# Editing a nanobody against a flatworm complex I subunit

The surface this nanobody covered was helical, with lysines and arginines set among hydrophobic side chains. It belonged to a subunit region of electron transport chain complex I from Platyhelminthes.

Target: MQAFKKILKALYNRILKVVALMPEEAAYRKHTTAVVQSRLQAVSTIQDINKLEEAIDCGQIEEVIVQAQREYDLARSMLKYKPWEPLIEVAPPKQWKWPI

Starting nanobody: DVQLVESGGGLVQPGGSLRLSCAASGRTSSDDATGWFRQAPGKEREFVVAILGDIPMYDAVSLEGRFTISRDNAKNTVYLQINSLRPEDTAVYYCASDKEDGGDDVDDEKTYAYWGQGTLVTVSS

Computed backbone of the complex, before any changes:
């Protein structure tokens, strides 16, 4: 049970570090930072796994981990392609399910 | 206490591949993070990749997908597969394991309590 929290905290920290390398004004950085910081606080303060799942509201904790891993991969891809710059990159990878 | 022994380093041509092994002994847990770091001559040691549970945690800047980490729990061994080797990959590669309740920042050397001796990878034409 506690292993899930360690994995989520590590993934959320990885996402925050990646988005921090993006321009401060980038919409993706702003949105992702806000969502991830809120979830990181929940993981850090909520002890009961069922209440944690309710607070995050994205399914069971195992599914939340998969979503976090996919978002991390997306953030790394966006850092490489830099869709916030004036040049239009061809079909940057996106993960529309986060946070939807 | 955990003891870590790296192996698999050596001299290889550009474009080649190596598989590094990090064999762990002593008190180990699948909940511990295992990280790989490397230090090129004259440079500071840098994070390469870590694994926590079954989840790989790659460096923020892509290494072009050339590095793959895996774990064999039956052998208490973590592997680092390095493909398409380049001269800039020349370094001493260290594996490290965190302590219980560590692991928030897998790319921070201070997360890791146990370190191997290192294995040298040399990529030359």
């Amino acid at each position: 049970m506690q292993a899930f929290k360690k994995i989520l905290k590590a993934l959320y920290n990885r996402i925050l570090k990646v988005v921090a390398l993006m321009p401060e004004e980038a919409a993706y950085r702003k949105h992702t930072t806000a969502v991830v910081q809120s979830r990181l606080q929940a993981v850090s303060t909520i002890q009961d796994i069922n209440k944690l799942e309710e607070a995050i509201d994205c399914g069971q904790i195992e599914e939340v981990i998969v979503q976090a891993q996919r978002e991390y991969d997306l953030a790394r891809s966006m850092l490489k392609y830099k869709p916030w710059e004036p040049l239009i990159e061809v079909a940057p990878p996106k993960q529309w399910k986060w946070p939807i | 206490d955990v003891q870590l022994v790296e192996s698999g380093g050596g001299l290889v041509q550009p474009g080649g591949s190596l598989r590094l092994s990090c064999a762990a002994s002593g008190r180990t847990s699948s909940d511990d993070a295992t990280g790989w770091f490397r230090q090129a001559p004259g440079k500071e040691r840098e994070f390469v990749v870590a694994i926590l549970g079954d989840i790989p945690m790659y460096d923020a800047v892509s290494l072009e997908g050339r590095f793959t980490i895996s774990r064999d729990n039956a052998k208490n061994t973590v592997y680092l597969q390095i493909n398409s080797l380049r001269p800039e990959d020349t370094a001493v590669y260290y594996c490290a394991s965190d302590k219980e309740d560590g692991g928030d920042d897998v790319d921070d050397e201070k997360t890791y309590a146990y370190w191997g001796q290192g294995t040298l990878v040399t990529v030359s034409s």

Every structure and outcome here was computed, not measured. Numbering runs sequentially along each chain, with no antibody scheme. Edits were always to the binder, and each step was compared with the template, the best design up to then.

## Step 1: I55->L and D98->N

In CDR2, I55 lay against target I7 and Q69, while D98 in CDR3 formed a salt bridge with target K6. With both edits, predicted binding dropped.

L55 kept only Q69, and neutral N98 merely grazed K6. Losing either the hydrophobic contact or the charge pair could explain the drop.

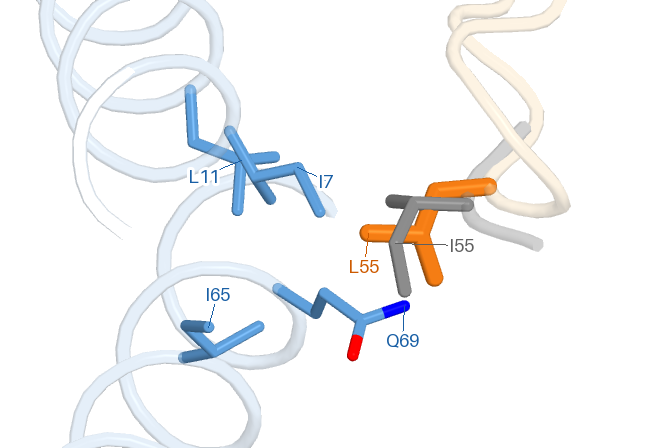
I55->L by target I7, L11, I65 and Q69, with the old side chain gray, the new one orange and target residues blue. These views use one predicted model apiece and draw its polar contacts as dashes; the text follows the consensus of the predictions, so the two can differ.

## Step 2: I55->T and D107->F

I55 touched target I7 and Q69, and CDR3's D107 made salt bridges with target R14 and K17. Making these edits sent modelled binding sharply down.

No reliable pose emerged. Threonine offers less hydrophobic surface, and phenylalanine cannot form salt bridges, so both were suspects.

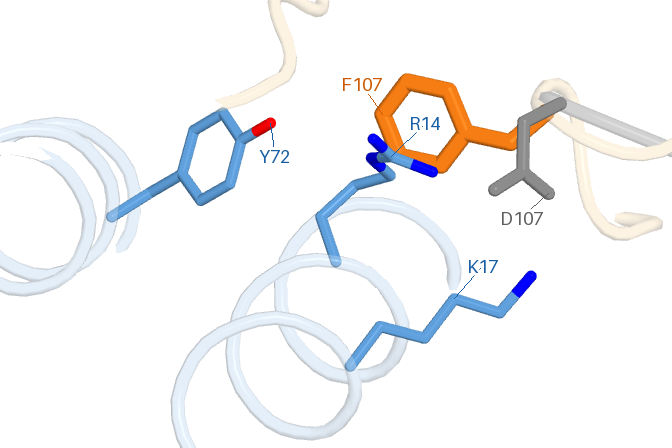
D107->F on the template's pose, near target R14, K17 and Y72.

## Step 3: I55->Q and D107->R

The same residues changed, I55 beside target I7 and Q69, and D107 paired with target R14 and K17. These edits seemed to leave predicted affinity far lower.

The binder's placement was uncertain. Arginine would bring positive charge to an already positive patch, though polar Q55 may also have hurt.

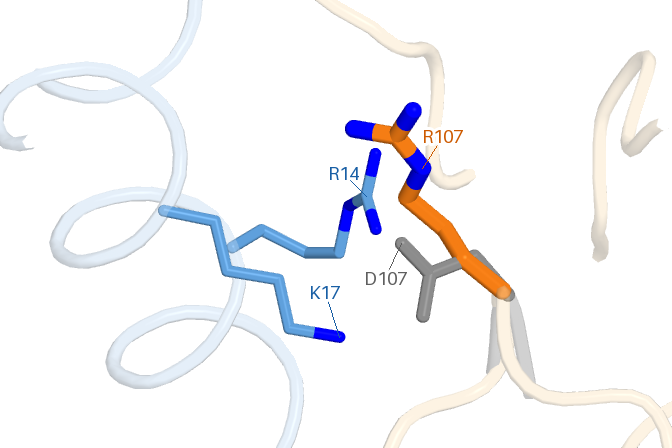
D107->R on the template's pose, near target R14 and K17.

## Step 4: Y58->K and D104->T

Y58 in CDR2 made backbone hydrogen bonds with target R14 and Y72. D104 in CDR3 rested on target K9 and had a backbone hydrogen bond with N13. Against the template, the pair was computed to be much weaker.

There was no dependable pose to inspect. A lysine near target R14 might have been repelled, but the edits could not be separated.

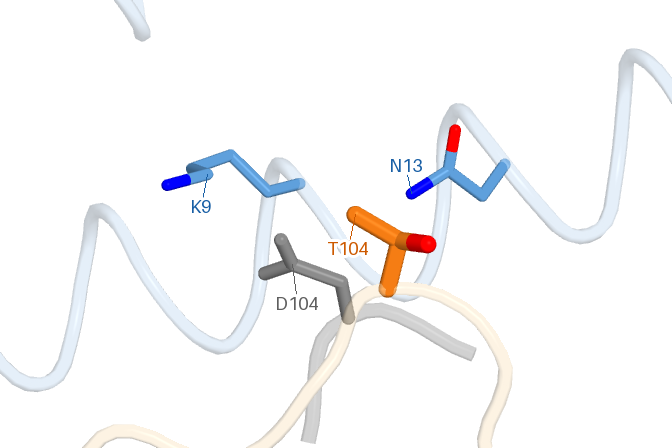
D104->T on the template's pose, near target K9 and N13.

## Step 5: D98->Y, V106->I and D107->W

In CDR3, D98 paired with target K6, V106 brushed A10 and R14, and D107 paired with R14 and K17. Predicted binding afterward was far worse than the template's.

The complex stayed unresolved. Swapping both acids for aromatics probably mattered more than the conservative V106->I.

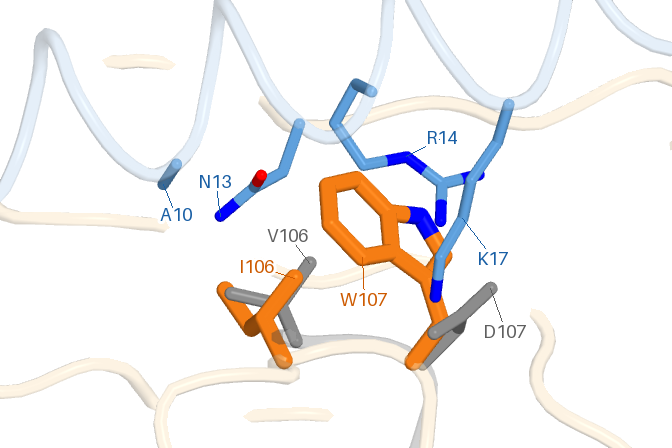
D107->W and V106->I on the template's pose, near target A10, N13, R14 and K17.

## Step 6: A33->E, L52->D and D104->Y

A33 in CDR1 grazed target K6, L52 in CDR2 sat against K6 and I7, and D104 met K9 and N13. With this trio, modelled binding fell steeply.

No pose was trustworthy. Aspartate would plausibly suit target I7 poorly, since burying a charge against a hydrophobic side chain is costly.

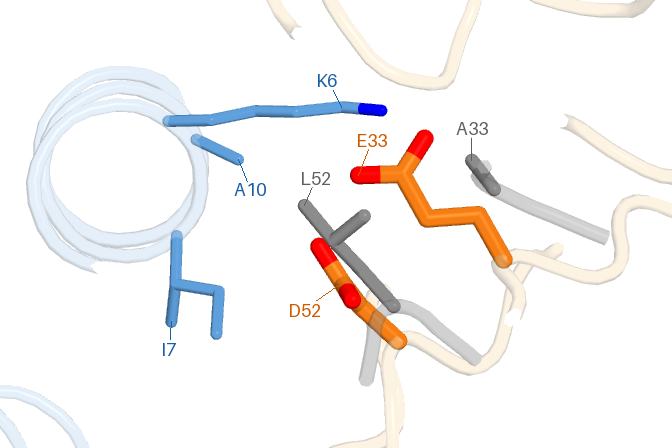
L52->D and A33->E near target K6, I7 and A10.

## Step 7: G102->D and D107->K

G102 in CDR3 had no lasting target contact, while D107 bridged target R14 and K17. Making both edits took expected binding a long way down.

The prediction settled on no clear pose. Charge reversal at 107 was the likelier cause, although losing glycine could have strained the loop.

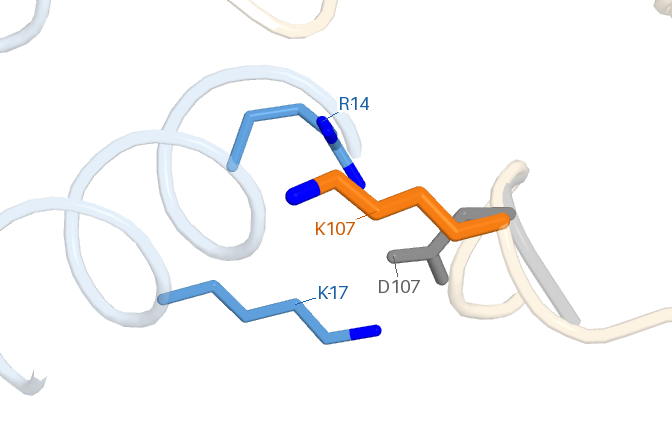
D107->K on the template's pose, near target R14 and K17.

## Step 8: D32->N and D105->F

D32 in CDR1 skimmed target K6, and D105 in CDR3 formed a salt bridge with target K17. The edits appeared to leave predicted affinity higher, and both entered the template.

N32 still only skimmed K6. F105 lay against target N13 and K17, and binder I55 picked up target L11. Broader packing may have outweighed the lost salt bridge, though N32 could have contributed.

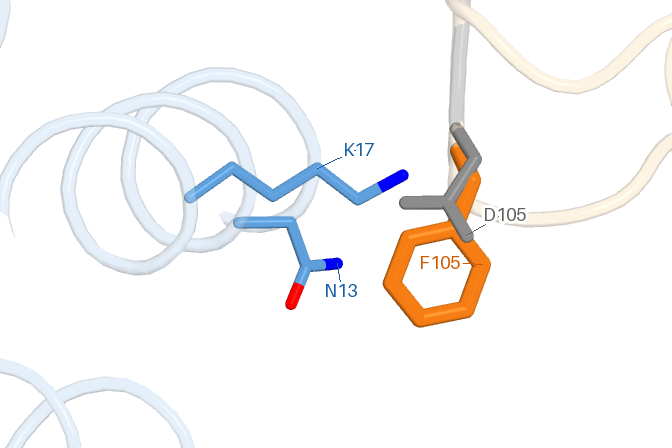
D105->F near target N13 and K17.

## Step 9: A33->E and Y58->R

A33 lightly touched target K6. Y58 had its backbone bonds to target R14 and Y72, and now also leaned on R76. Versus the template, this variant was modelled as much weaker.

It had no convincing pose. As in step 4, a positive residue at 58 may have clashed with the target's arginines, but A33->E had also appeared in a poor variant before.

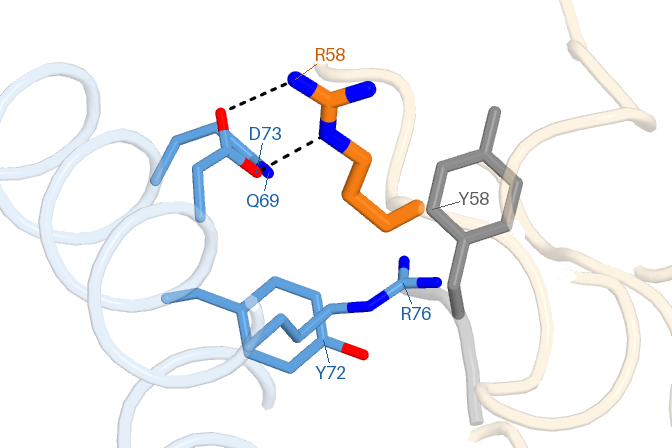
Y58->R near target Q69, Y72, D73 and R76.

## Step 10: Y58->W, D104->T and F105->M

Y58 met target R14, Y72 and R76, D104 rested on K9, and F105 covered N13 and K17. Predicted binding was better than the template's, so all three edits were carried forward.

W58 preserved the tyrosine's contacts, and M105 kept only N13. T104 nestled against target K6, K9 and A10 and hydrogen-bonded to N13. Threonine's methyl and hydroxyl seemed to suit this mixed patch, which cast more suspicion on K58 in step 4.

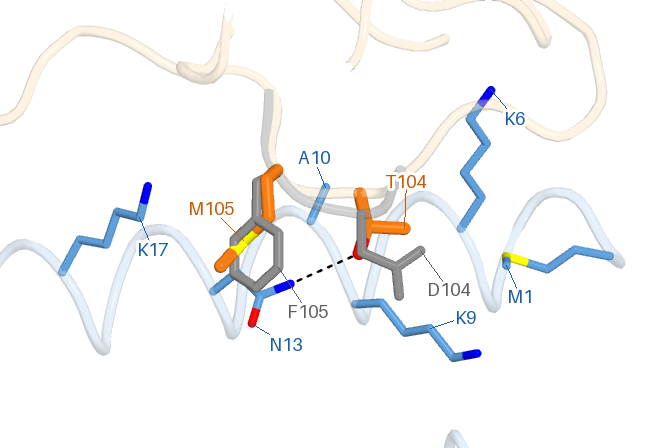
D104->T and F105->M near target M1, K6, K9, A10, N13 and K17.

## Step 11: D59->Y and D107->Y

D59 in CDR2 had a backbone hydrogen bond with target R76, and D107 still paired with R14 and K17. With both tyrosines in, computed binding dropped heavily.

No credible pose was found. Removing acids from beside basic target residues probably weakened the electrostatic match.

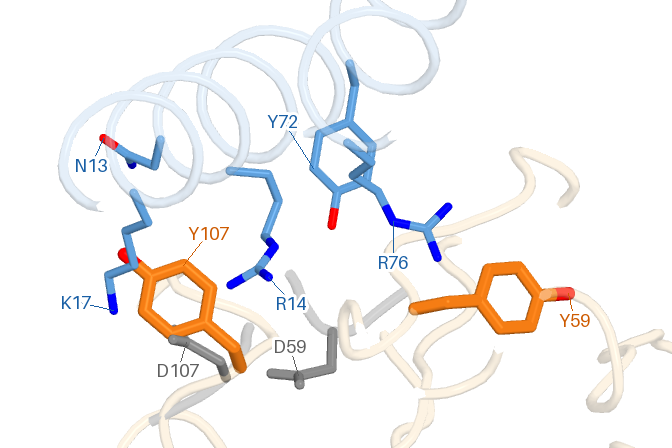
D107->Y and D59->Y on the template's pose, near target N13, R14, K17, Y72 and R76.

## Step 12: L52->I and M105->F

L52 pressed on target K6 and I7, and M105 on N13. Making these edits moved predicted binding up, and both joined the template.

I52 and F105 touched the same partners as their predecessors. Elsewhere, binder D31 reached target A3, M57 reached I7, and T104 added a backbone hydrogen bond with N13. The loops may have seated more snugly, through either edit.

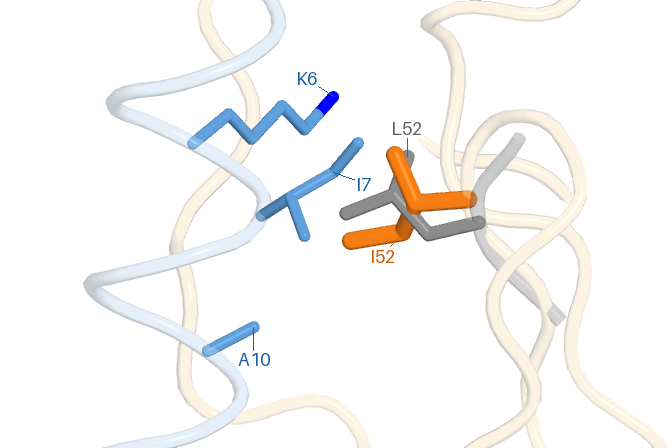
L52->I near target K6, I7 and A10.

## Step 13: D31->T, D98->E and D107->S

D31 in CDR1 touched target A3 and had a backbone hydrogen bond with K6. D98 paired with K6, and D107 with R14 and K17. These edits seemed to leave modelled affinity much lower.

The pose was unreliable. E98 kept its charge and serine added no bulk, so lost charge at 107 or 31 was a reasonable suspect.

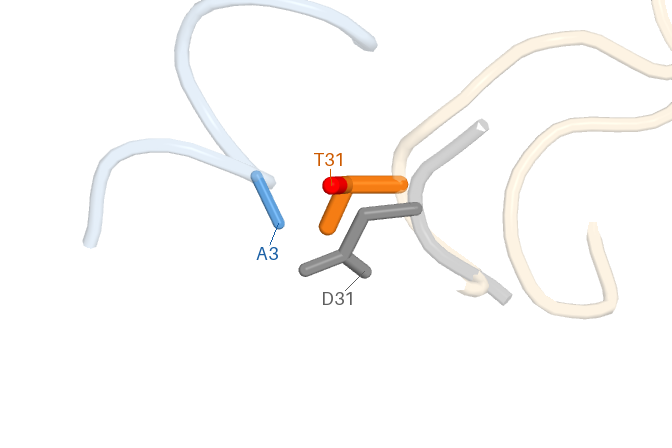
D31->T on the template's pose, near target A3.

## Step 14: I52->L, W58->P and T104->D

I52 lay on target K6 and I7, W58 met R14, Y72 and R76, and T104 spanned K6, K9, A10 and N13. Next to the template, this combination was predicted to be far weaker.

L52 kept its partners, but P58 touched only Y72 and D104 only K9. Binder D31 lost target A3, and I55 lost L11 and I65. D59 gained a salt bridge with R76 and a backbone bond with R14, apparently too little compensation. Proline lacks a backbone NH and may have distorted CDR2.

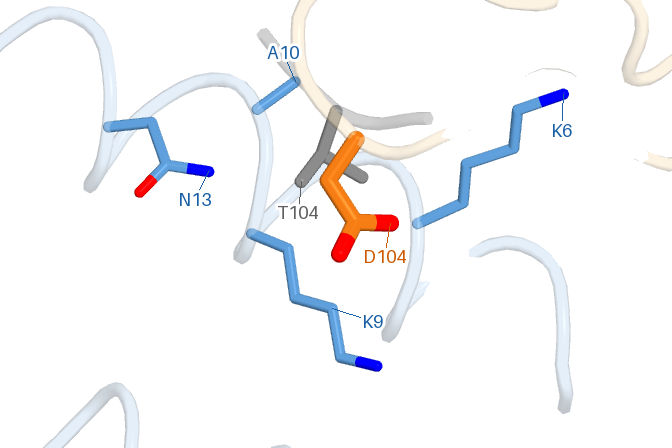
T104->D near target K6, K9, A10 and N13.

## Step 15: I52->Y and F105->P

I52 contacted target K6 and I7, and F105 contacted N13. Computed binding afterward was much worse than the template's.

Y52 retained both partners, while P105 made no steady contact. Binder D31 lost target A3, D59 its bond to R76, and T104 its contact with K6. Tyrosine's bulk or proline's rigidity may have shifted the loops.

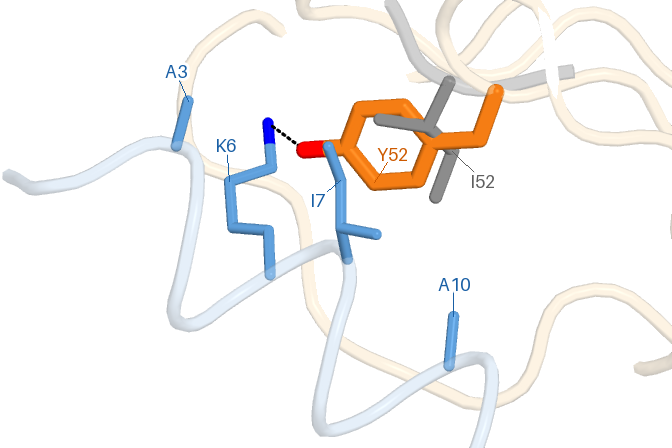
I52->Y near target A3, K6, I7 and A10.

## Step 16: I55->L and G103->A

I55 now fitted among target I7, L11, I65 and Q69, and G103 in CDR3 grazed K6. With this pair, predicted binding fell sharply.

L55 held only I7. A103 brushed target K6 and A10, which neighboring T104 lost. As in step 1, leucine seemed a poorer shape than isoleucine here, and alanine's methyl may have displaced CDR3.

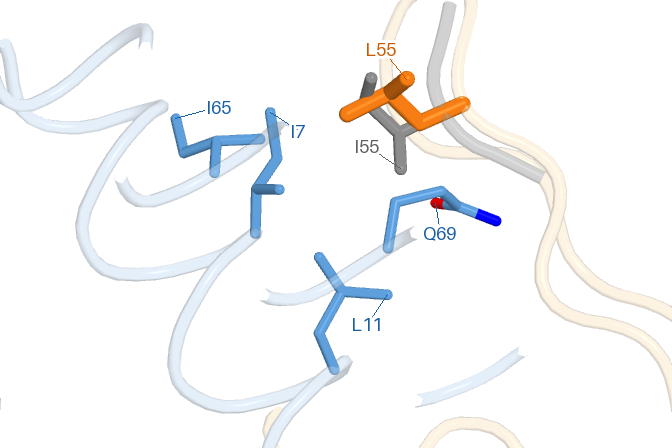
I55->L near target I7, L11, I65 and Q69.

## The best design

The step 12 template finished on top, carrying D32->N, L52->I, Y58->W, D104->T and D105->F. It had a confident modelled interface and was predicted to bind far better than the start.

Final nanobody: DVQLVESGGGLVQPGGSLRLSCAASGRTSSDNATGWFRQAPGKEREFVVAIIGDIPMWDAVSLEGRFTISRDNAKNTVYLQINSLRPEDTAVYYCASDKEDGGTFVDDEKTYAYWGQGTLVTVSS

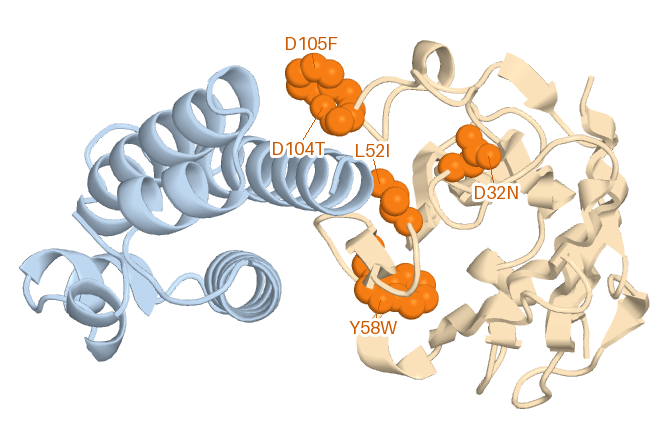
The final complex, with the target pale blue, the binder pale orange and side chains differing from the start as orange spheres.

## What this target wants from a binder

Since edits always came in groups, preferences at single positions are inferences. The predictions favored acids facing the target's basic residues: binder D107 against R14 and K17, and D98 against K6. Every variant replacing D107 lost its reliable pose.

They also favored hydrophobic CDR2 side chains, I52, I55 and M57, over the patch around target I7, A10, L11 and I65. An aromatic at binder 58 suited target R76, while backbone hydrogen bonds at 31, 58 and 59 helped hold the loops. Around target K9 and N13, close fit seemed to matter more than charge, with small, polar T104 and aromatic F105 preferred.

The predictions argued against positive charge at binder 58 or 107, proline at 58 or 105, aspartate or tyrosine at 52, and leucine or polar residues at 55.